Engineer: The target is a sugar phosphate isomerase/epimerase from Kutzneria: MRLSVITDEIAPDLDTALRECEGLGLTAVELRSVGGRNVVHHEPQRLREIRAALRAGGFDCPVVDTPFLKATKAVWEHLDRGMEIADMVGAKAVRVFSGLRVDDRDWYLPWLADVLSAAANQVRAAGFRLLLEIDENCMVATVAEADELLGTMAPGLVGVVWDPANEARFRDSEPDRVDGGKIADAVRHVHVKDYARGEGWVRPGEGIVGWDGQLRSLAAAGYEEYLSIETHHADPVGGTVQATRDSVTALRRIAGESGISLL

The starting design is an 84-residue minibinder: MSERLRRPQELFDKVEEAIREGDAERLERLAEEHPEVKSIIRQMAEALRKSEDPEATAKKLMTKFVIEPDPGSEEEREILREEE

The predicted pose of the binder on its target:
Amino acid sequence: MRLSVITDEIAPDLDTALRECEGLGLTAVELRSVGGRNVVHHEPQRLREIRAALRAGGFDCPVVDTPFLKATKAVWEHLDRGMEIADMVGAKAVRVFSGLRVDDRDWYLPWLADVLSAAANQVRAAGFRLLLEIDENCMVATVAEADELLGTMAPGLVGVVWDPANEARFRDSEPDRVDGGKIADAVRHVHVKDYARGEGWVRPGEGIVGWDGQLRSLAAAGYEEYLSIETHHADPVGGTVQATRDSVTALRRIAGESGISLL
Amino acid sequence: MSERLRRPQELFDKVEEAIREGDAERLERLAEEHPEVKSIIRQMAEALRKSEDPEATAKKLMTKFVIEPDPGSEEEREILREEE
């Protein structure tokens, strides 16, 4: 498996974030926000500067994080902009959401399936993959909900960003594992943080996710792609920089103890 | 079930219009007519009813519930900070 970090979890300033990634021995990053703005909002000159910074540091960028379906409406311009950025930085995939949770799933999910199918076809025609993130605020907040939704769609059309801490927070309990099922074949990217009841977001190993078990199940499913650190917290002394350093260190230790090779 | 497909987007468009107008009564009627999304719409209507500045409140609601914001303004940045 390969290690990356979402740069805005370190710092809004990209050069600062990339220096920290270099110091951690990372060769890949994930783009969401730069300078406090999601990448879909930046002008072309700013995007060229982002590309130049990644190239200068020798960083791959496998996934670009769009806000598509983060709220109630499908804002198709954000998907178009996400593909432009993915092309510019050499990404293979764009991440999307499943919309804010509504009261009636049976009313919403057919529409969601059609929107995601249309988005996935558009993204594939442009040479990328669409990845749906499992998110605690959205209509797809668990592996079970992702499996249900993808089961109504063409096989392999929509991939998944697995975020076990998001499921843990949504359920307030240990998340499911993605071993051996159809959902395991759909997982193309993994976000890494942890969740502790009554504390919130914590570094890997301090919450209820059970990262040893998650890594073993991913390995059993043949997952060889990225584990991307998404800290969502700050150290009381060293802030977001220290929180990222500690999370990378913790994940490397857990992977080593689990017999998982990190590249 | 093509009507169900158009209906979510059409409903969200009506909600957006009512937010832009600061029309809490229209939001309450939409919530009553559409139990599918009642909880979210009622939160929006309540925020507008309690507001001393409906135009500013409508902007916050648009940013929070309808679109992913571009935090180019100080007000939009403040909204995002409050959600963290």
């Amino acid at each position: 498996m390969r290690l990356s970090v979402i740069t805005d979890e370190i710092a809004p300033d990209l050069d600062t974030a990339l220096r920290e990634c270099e110091g951690l021995g990372l060769t890949a990053v994930e783009l969401r926000s730069v300078g406090g703005r999601n990448v879909v909002h930046h002008e072309p000159q700013r995007l060229r500067e982002i590309r130049a910074a990644l190239r200068a540091g020798g960083f791959d960028c496998p996934v670009v994080d769009t806000p598509f379906l983060k709220a109630t409406k499908a804002v198709w311009e954000h998907l178009d902009r996400g593909m432009e950025i993915a092309d510019m930085v050499g990404a293979k995939a764009v991440r999307v959401f499943s919309g804010l949770r509504v009261d009636d799933r049976d009313w919403y999910l057919p529409w969601l399936a059609d929107v995601l199918s249309a988005a996935a076809n558009q993204v594939r025609a442009a040479g990328f993959r669409l990845l749906l993130e499992i998110d605690e605020n959205c209509m797809v907040a668990t592996v079970a909900e992702a499996d249900e939704l993808l089961g109504t769609m063409a096989p392999g059309l929509v991939g998944v960003v697995w975020d076990p801490a998001n499921e843990a927070r949504f359920r307030d309990s240990e998340p499911d594992r993605v071993d051996g099922g159809k959902i395991a074949d759909a997982v193309r990217h993994v976000h890494v943080k942890d969740y502790a009841r009554g504390e919130g977001w914590v570094r890997p190993g301090e919450g209820i996710v059970g990262w040893d078990g998650q890594l073993r199940s991913l390995a059993a499913a043949g997952y060889e792609e990225y584990l991307s650190i998404e800290t969502h917290h700050a150290d009381p002394v060293g802030g977001t920089v220290q929180a990222t350093r500690d999370s990378v260190t913790a994940l490397r230790r857990i992977a080593g103890e689990s017999g998982i090779s990190l590249l | 079930m093509s009507e169900r497909l158009r209906r979510p987007q059409e409903l969200f468009d009506k909600v957006e219009e009512a937010i832009r107008e600061g029309d809490a009564e229209r939001l309450e009627r939409l919530a009553e007519e559409h139990p599918e999304v009642k909880s979210i719409i009622r939160q929006m209507a309540e925020a507008l009813r309690k507001s001393e500045d409906p135009e500013a409140t409508a902007k916050k609601l648009m940013t929070k519930f309808v679109i992913e914001p571009d935090p180019g303004s100080e007000e939009e940045r403040e909204i995002l900070r409050e959600e963290e």

Where does it sit?

Analyst: Across target loops bearing Arg37, Thr72, Lys73 and Leu100 through Asp104, and against the target's helical His41, Trp107, Tyr108 and Trp111. Every structure and effect on binding here comes from computation, not experiment.

Engineer: Each variant builds on the best design so far, the incumbent. The binder's loop residue Pro69 makes a backbone hydrogen bond to target His41. Is Pro69Glu favourable or unfavourable for binding?

Analyst: Favourable, as predicted, so it becomes the incumbent. Glu69 only grazes His41, and binder Ile40 leaves target Val102, so the contacts don't explain the gain.

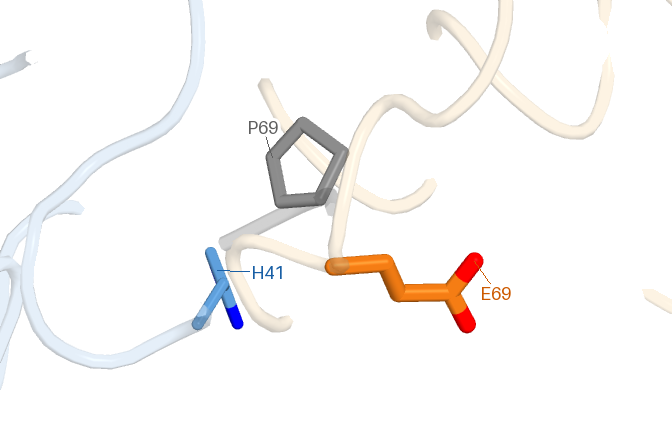
Pro69Glu beside target His41, with the old side chain gray, the new one orange and the target residue blue. The close-ups each come from a single predicted structure, whose polar contacts are dashed; the discussion ignores those that don't recur across predictions.

Engineer: Ser39, in binder helix 3, hydrogen-bonds to target Asp103 through both backbone and side chain. Would Ser39Val make the binder better?

Analyst: Probably not; it is predicted to be far worse. Valine keeps the backbone bond and rests against Asp103, but lacks the hydroxyl that this carboxylate likely needs as a partner.

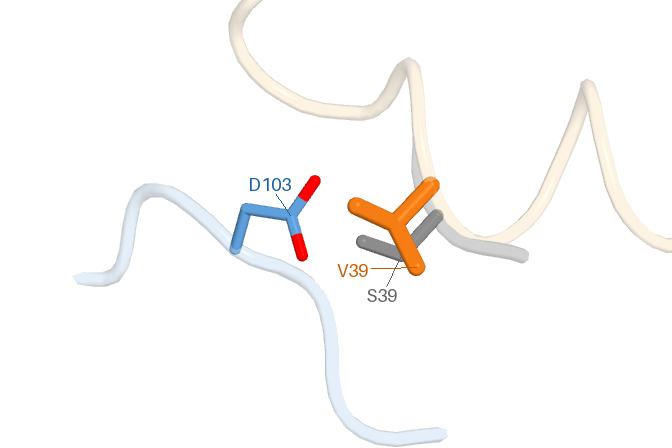
Ser39Val beside target Asp103.

Engineer: Thr63, in binder helix 4, just brushes target Ala71. Does Thr63Asn leave binding intact?

Analyst: Yes, essentially untouched in the model, and the incumbent stays. Asn63 has no lasting target contact, suggesting a peripheral position.

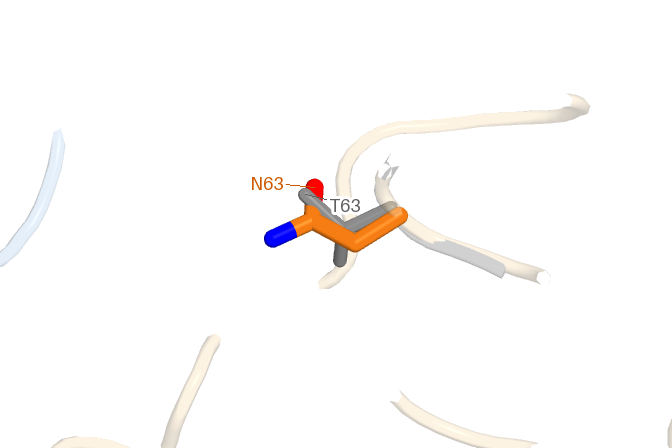
Thr63Asn, with no target residue close enough to draw.

Engineer: Binder loop residue Arg7 grazes target Trp107, while Glu16 in helix 1 forms a salt bridge with target Lys73. Tell me what Arg7Ala/Glu16Asp does to affinity.

Analyst: It lowers predicted affinity sharply. Ala7 makes no stable contact, Asp16 keeps the bridge, and the binder shifts, taking its Pro8 off target Tyr108. The shorter acid may pull the helix out of place, but neither mutation is tested alone.

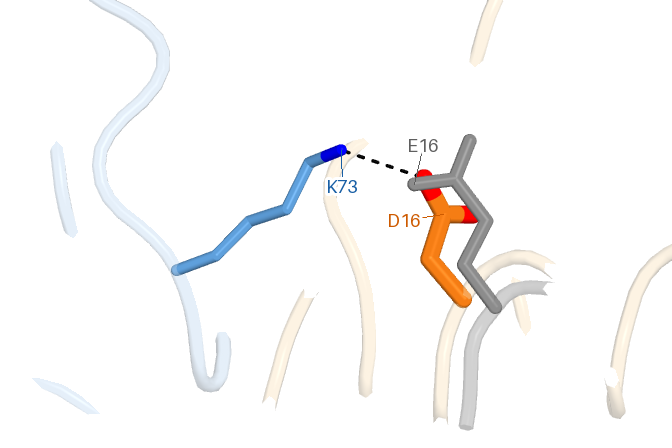
Glu16Asp beside target Lys73.

Engineer: Leu11, in binder helix 1, lies against target Trp107. How should Leu11Gln rank against the incumbent?

Analyst: Far below it in predicted binding. Glutamine still meets Trp107, but the pose moves, and binder Pro8 and Phe12 lose target Tyr108 and Lys73, respectively. A polar amide probably seats less well on the indole ring than leucine does.

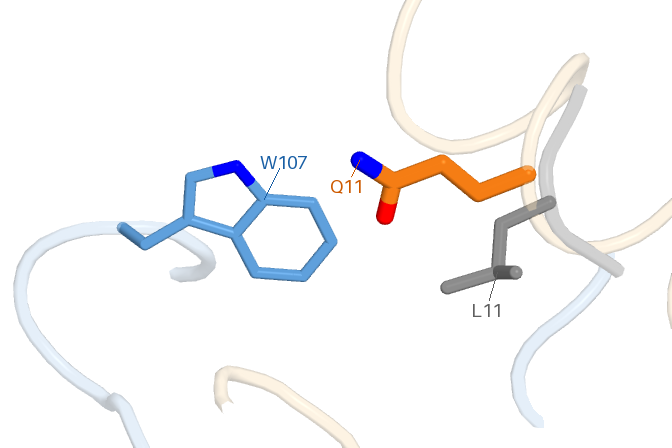
Leu11Gln beside target Trp107.

Engineer: Binder loop residue Arg6 has no regular partner on the target. Is Arg6Lys favourable or unfavourable?

Analyst: Neither; it looks neutral in the prediction and isn't kept. Lysine preserves the charge and likewise finds no partner.

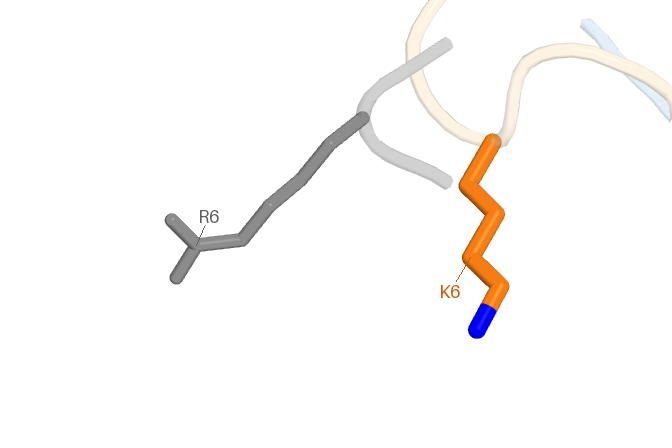
Arg6Lys, with the old binder laid onto the new pose and no target residue near enough to draw.

Engineer: Binder Phe12, in helix 1, packs against target Thr72 and Lys73. Binder Val66, in helix 4, pairs its backbone with both. Would Phe12Trp/Val66Pro improve the binder?

Analyst: Probably not; the prediction is much worse. Trp12 retains both contacts, but the binder shifts, Pro66 moves to target Lys70, and binder residues 65 and 66 lose their backbone bonds. Proline has no amide hydrogen and could disrupt that pairing, though the bulkier tryptophan may contribute.

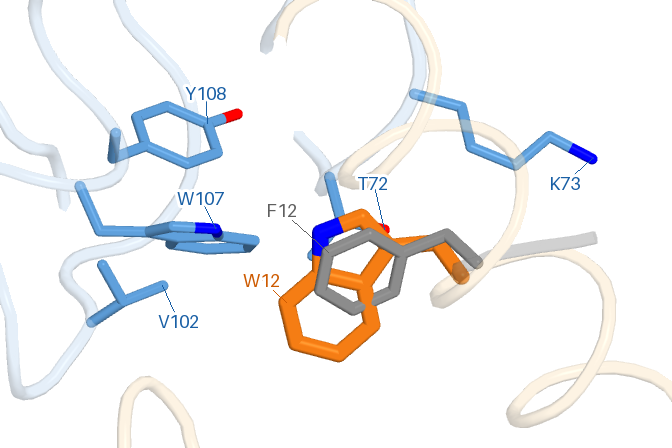
Phe12Trp among target Thr72, Lys73, Val102, Trp107 and Tyr108.

Engineer: Binder loop residue Glu36 bonds backbone to backbone with target Asp103 and Asp104, and leans on Asp104 and Trp107. Does Glu36His leave binding intact?

Analyst: No, it impairs predicted binding. Histidine keeps the packing and hydrogen-bonds to Asp104, but the backbone pairing goes, as do the backbone bonds from binder Lys38 and Ser39 to Asp103. The new bond apparently cannot replace that network.

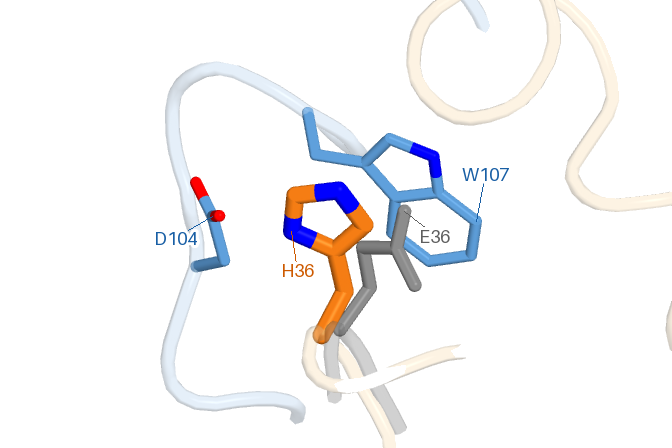
Glu36His beside target Asp104 and Trp107.

Engineer: In the same binder loop, Val37 touches target Val102 and Trp107. What does Val37Ala do to affinity?

Analyst: It raises predicted affinity and joins Pro69Glu in the incumbent. Alanine touches only Val102, while binder Leu5 gains contacts with target Trp111 and Asp114. A smaller side chain may let the surrounding interface settle better.

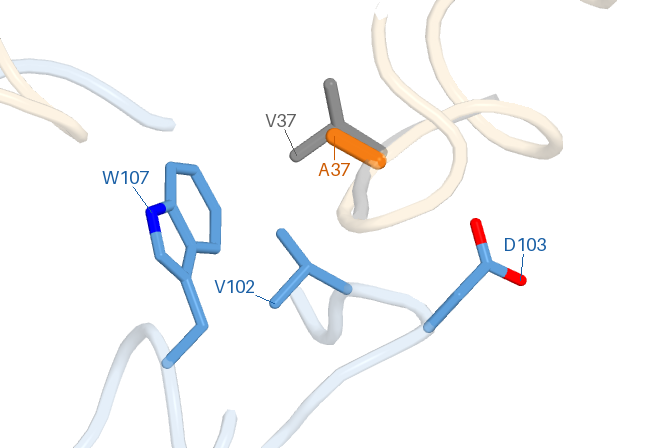
Val37Ala beside target Val102, Asp103 and Trp107.

Engineer: Pro8, in binder helix 1, nestles against target Trp107, Tyr108 and Trp111. Binder loop residue Asp70 salt-bridges target Arg37 and touches His41. Where does Pro8Leu/Asp70Glu rank?

Analyst: Far below the incumbent, by prediction. Leu8 retains only Trp111, Glu70 touches Arg37 without the bridge, and the binder repositions. Either larger side chain could spoil a close fit; their effects can't be separated.

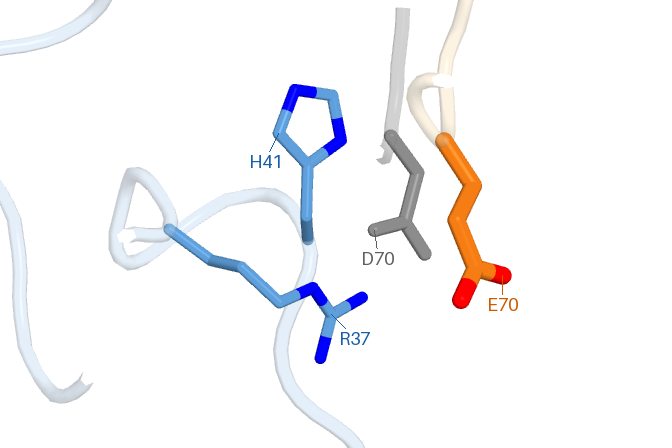
Asp70Glu beside target Arg37 and His41.

Engineer: Return to binder Glu16 and its salt bridge with target Lys73. State whether Glu16Val is favourable or unfavourable.

Analyst: Unfavourable in the model. Valine hardly reaches Lys73, the pose changes, and binder Leu5 loses target Trp111 and Asp114. Losing the charge pair is a likely cause, though the earlier aspartate variant hints that reach matters too.

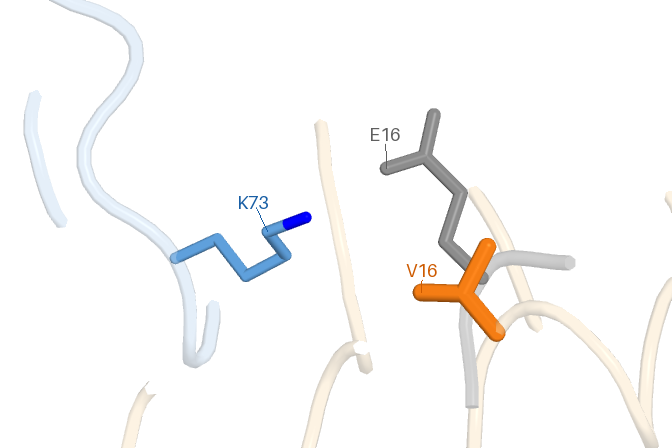
Glu16Val beside target Lys73.

Engineer: Binder loop residue Ile67 contacts target Lys73 and Val75. Its neighbour Glu68 touches target Pro67 and salt-bridges target Lys70. Would Ile67Leu/Glu68Pro make the binder better?

Analyst: Probably not; predicted binding looks unchanged, so the incumbent stands. Leu67 keeps Val75, and Pro68 lies against target Pro67, Lys70 and Ala71. The binder shifts and its Val66 loses its backbone pairing, so new packing may offset lost polar bonds.

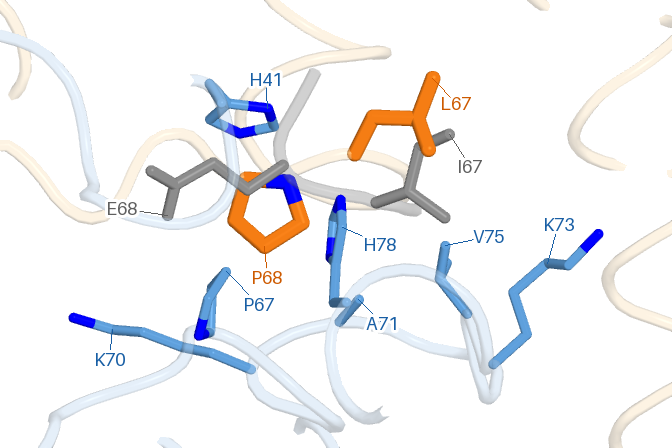
Ile67Leu/Glu68Pro among target His41, Pro67, Lys70, Ala71, Lys73, Val75 and His78.

Engineer: Binder Arg6 now skims target Trp111. Does Arg6Gln leave binding intact?

Analyst: Yes, computed binding is about the same, and the mutation isn't carried forward. Glutamine also only skims Trp111, consistent with this side chain contributing little.

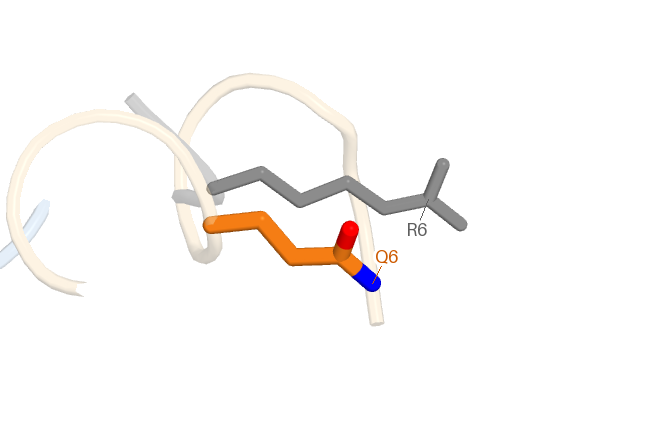
Arg6Gln, with no target residue close enough to draw.

Engineer: Gln9, in binder helix 1, lightly touches target Lys73, Ala74 and Trp111, and binder Ile67 still rests on target Lys73 and Val75. Tell me what Gln9Glu/Ile67Arg does to affinity.

Analyst: It raises predicted affinity, and both mutations enter the incumbent. Glu9 packs against Trp111, and Arg67 keeps Val75 despite sitting near the like-charged Lys73. Binder Glu68 trades its bridge to target Lys70 for a hydrogen bond to target His41, and binder Phe65 gains target Leu100. These contacts may outweigh the repulsion, but neither mutation can be credited alone.

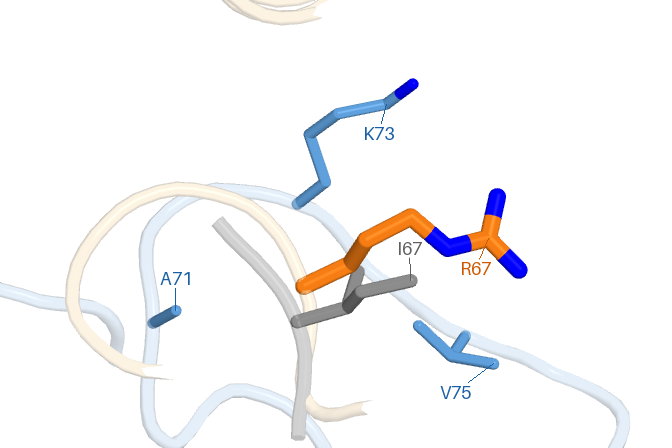
Ile67Arg beside target Ala71, Lys73 and Val75.

Engineer: Binder Arg7 still grazes target Trp107. How should Arg7Glu rank?

Analyst: Level with the incumbent in predicted binding, so it isn't adopted. Glu7 settles against Trp107, and the tolerated reversal suggests that charge matters little here.

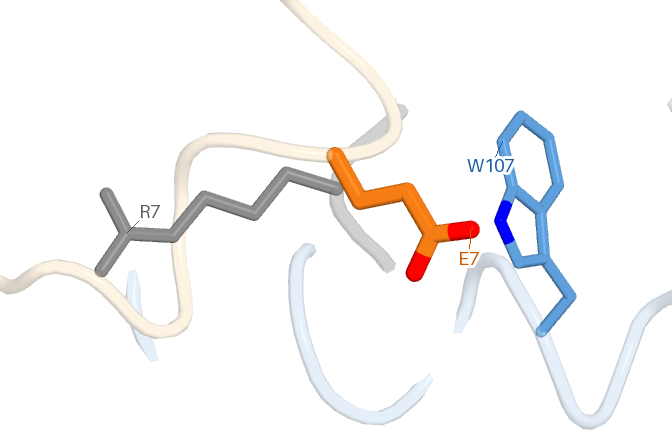
Arg7Glu beside target Trp107.

Engineer: Which design is best overall?

Analyst: Gln9Glu/Val37Ala/Ile67Arg/Pro69Glu, which is predicted to bind far better than the start and has a confidently modelled interface: MSERLRRPEELFDKVEEAIREGDAERLERLAEEHPEAKSIIRQMAEALRKSEDPEATAKKLMTKFVREEDPGSEEEREILREEE

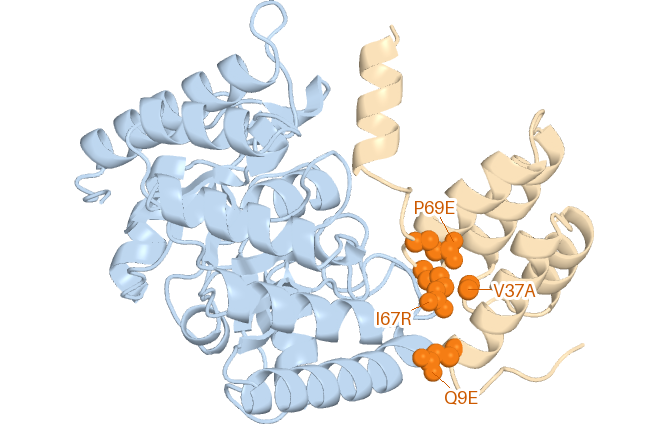
The final complex, with the target pale blue, the binder pale orange and the side chains changed from the start as orange spheres.

Engineer: What does this target want from a binder?

Analyst: The predictions favour nonpolar side chains, binder Pro8, Leu11 and Phe12, on the aromatic patch around target Trp107. At target Val102 through Asp104, they favour binder Glu36 with its backbone pairing, a small residue at 37 and a hydroxyl at 39. Target Thr72 and Lys73 pair with the backbone at binder 65 and 66. Acids meet the target's positive charges: binder Asp13 and Glu16 at Lys73, and binder Asp70 at Arg37.

Binder positions 6 and 63 look tolerant, and 7 accepts glutamate. The predictions disfavour glutamine at 11, valine at 16 or 39, and histidine at 36. They also count heavily against Arg7Ala/Glu16Asp, Phe12Trp/Val66Pro and Pro8Leu/Asp70Glu, though only as pairs.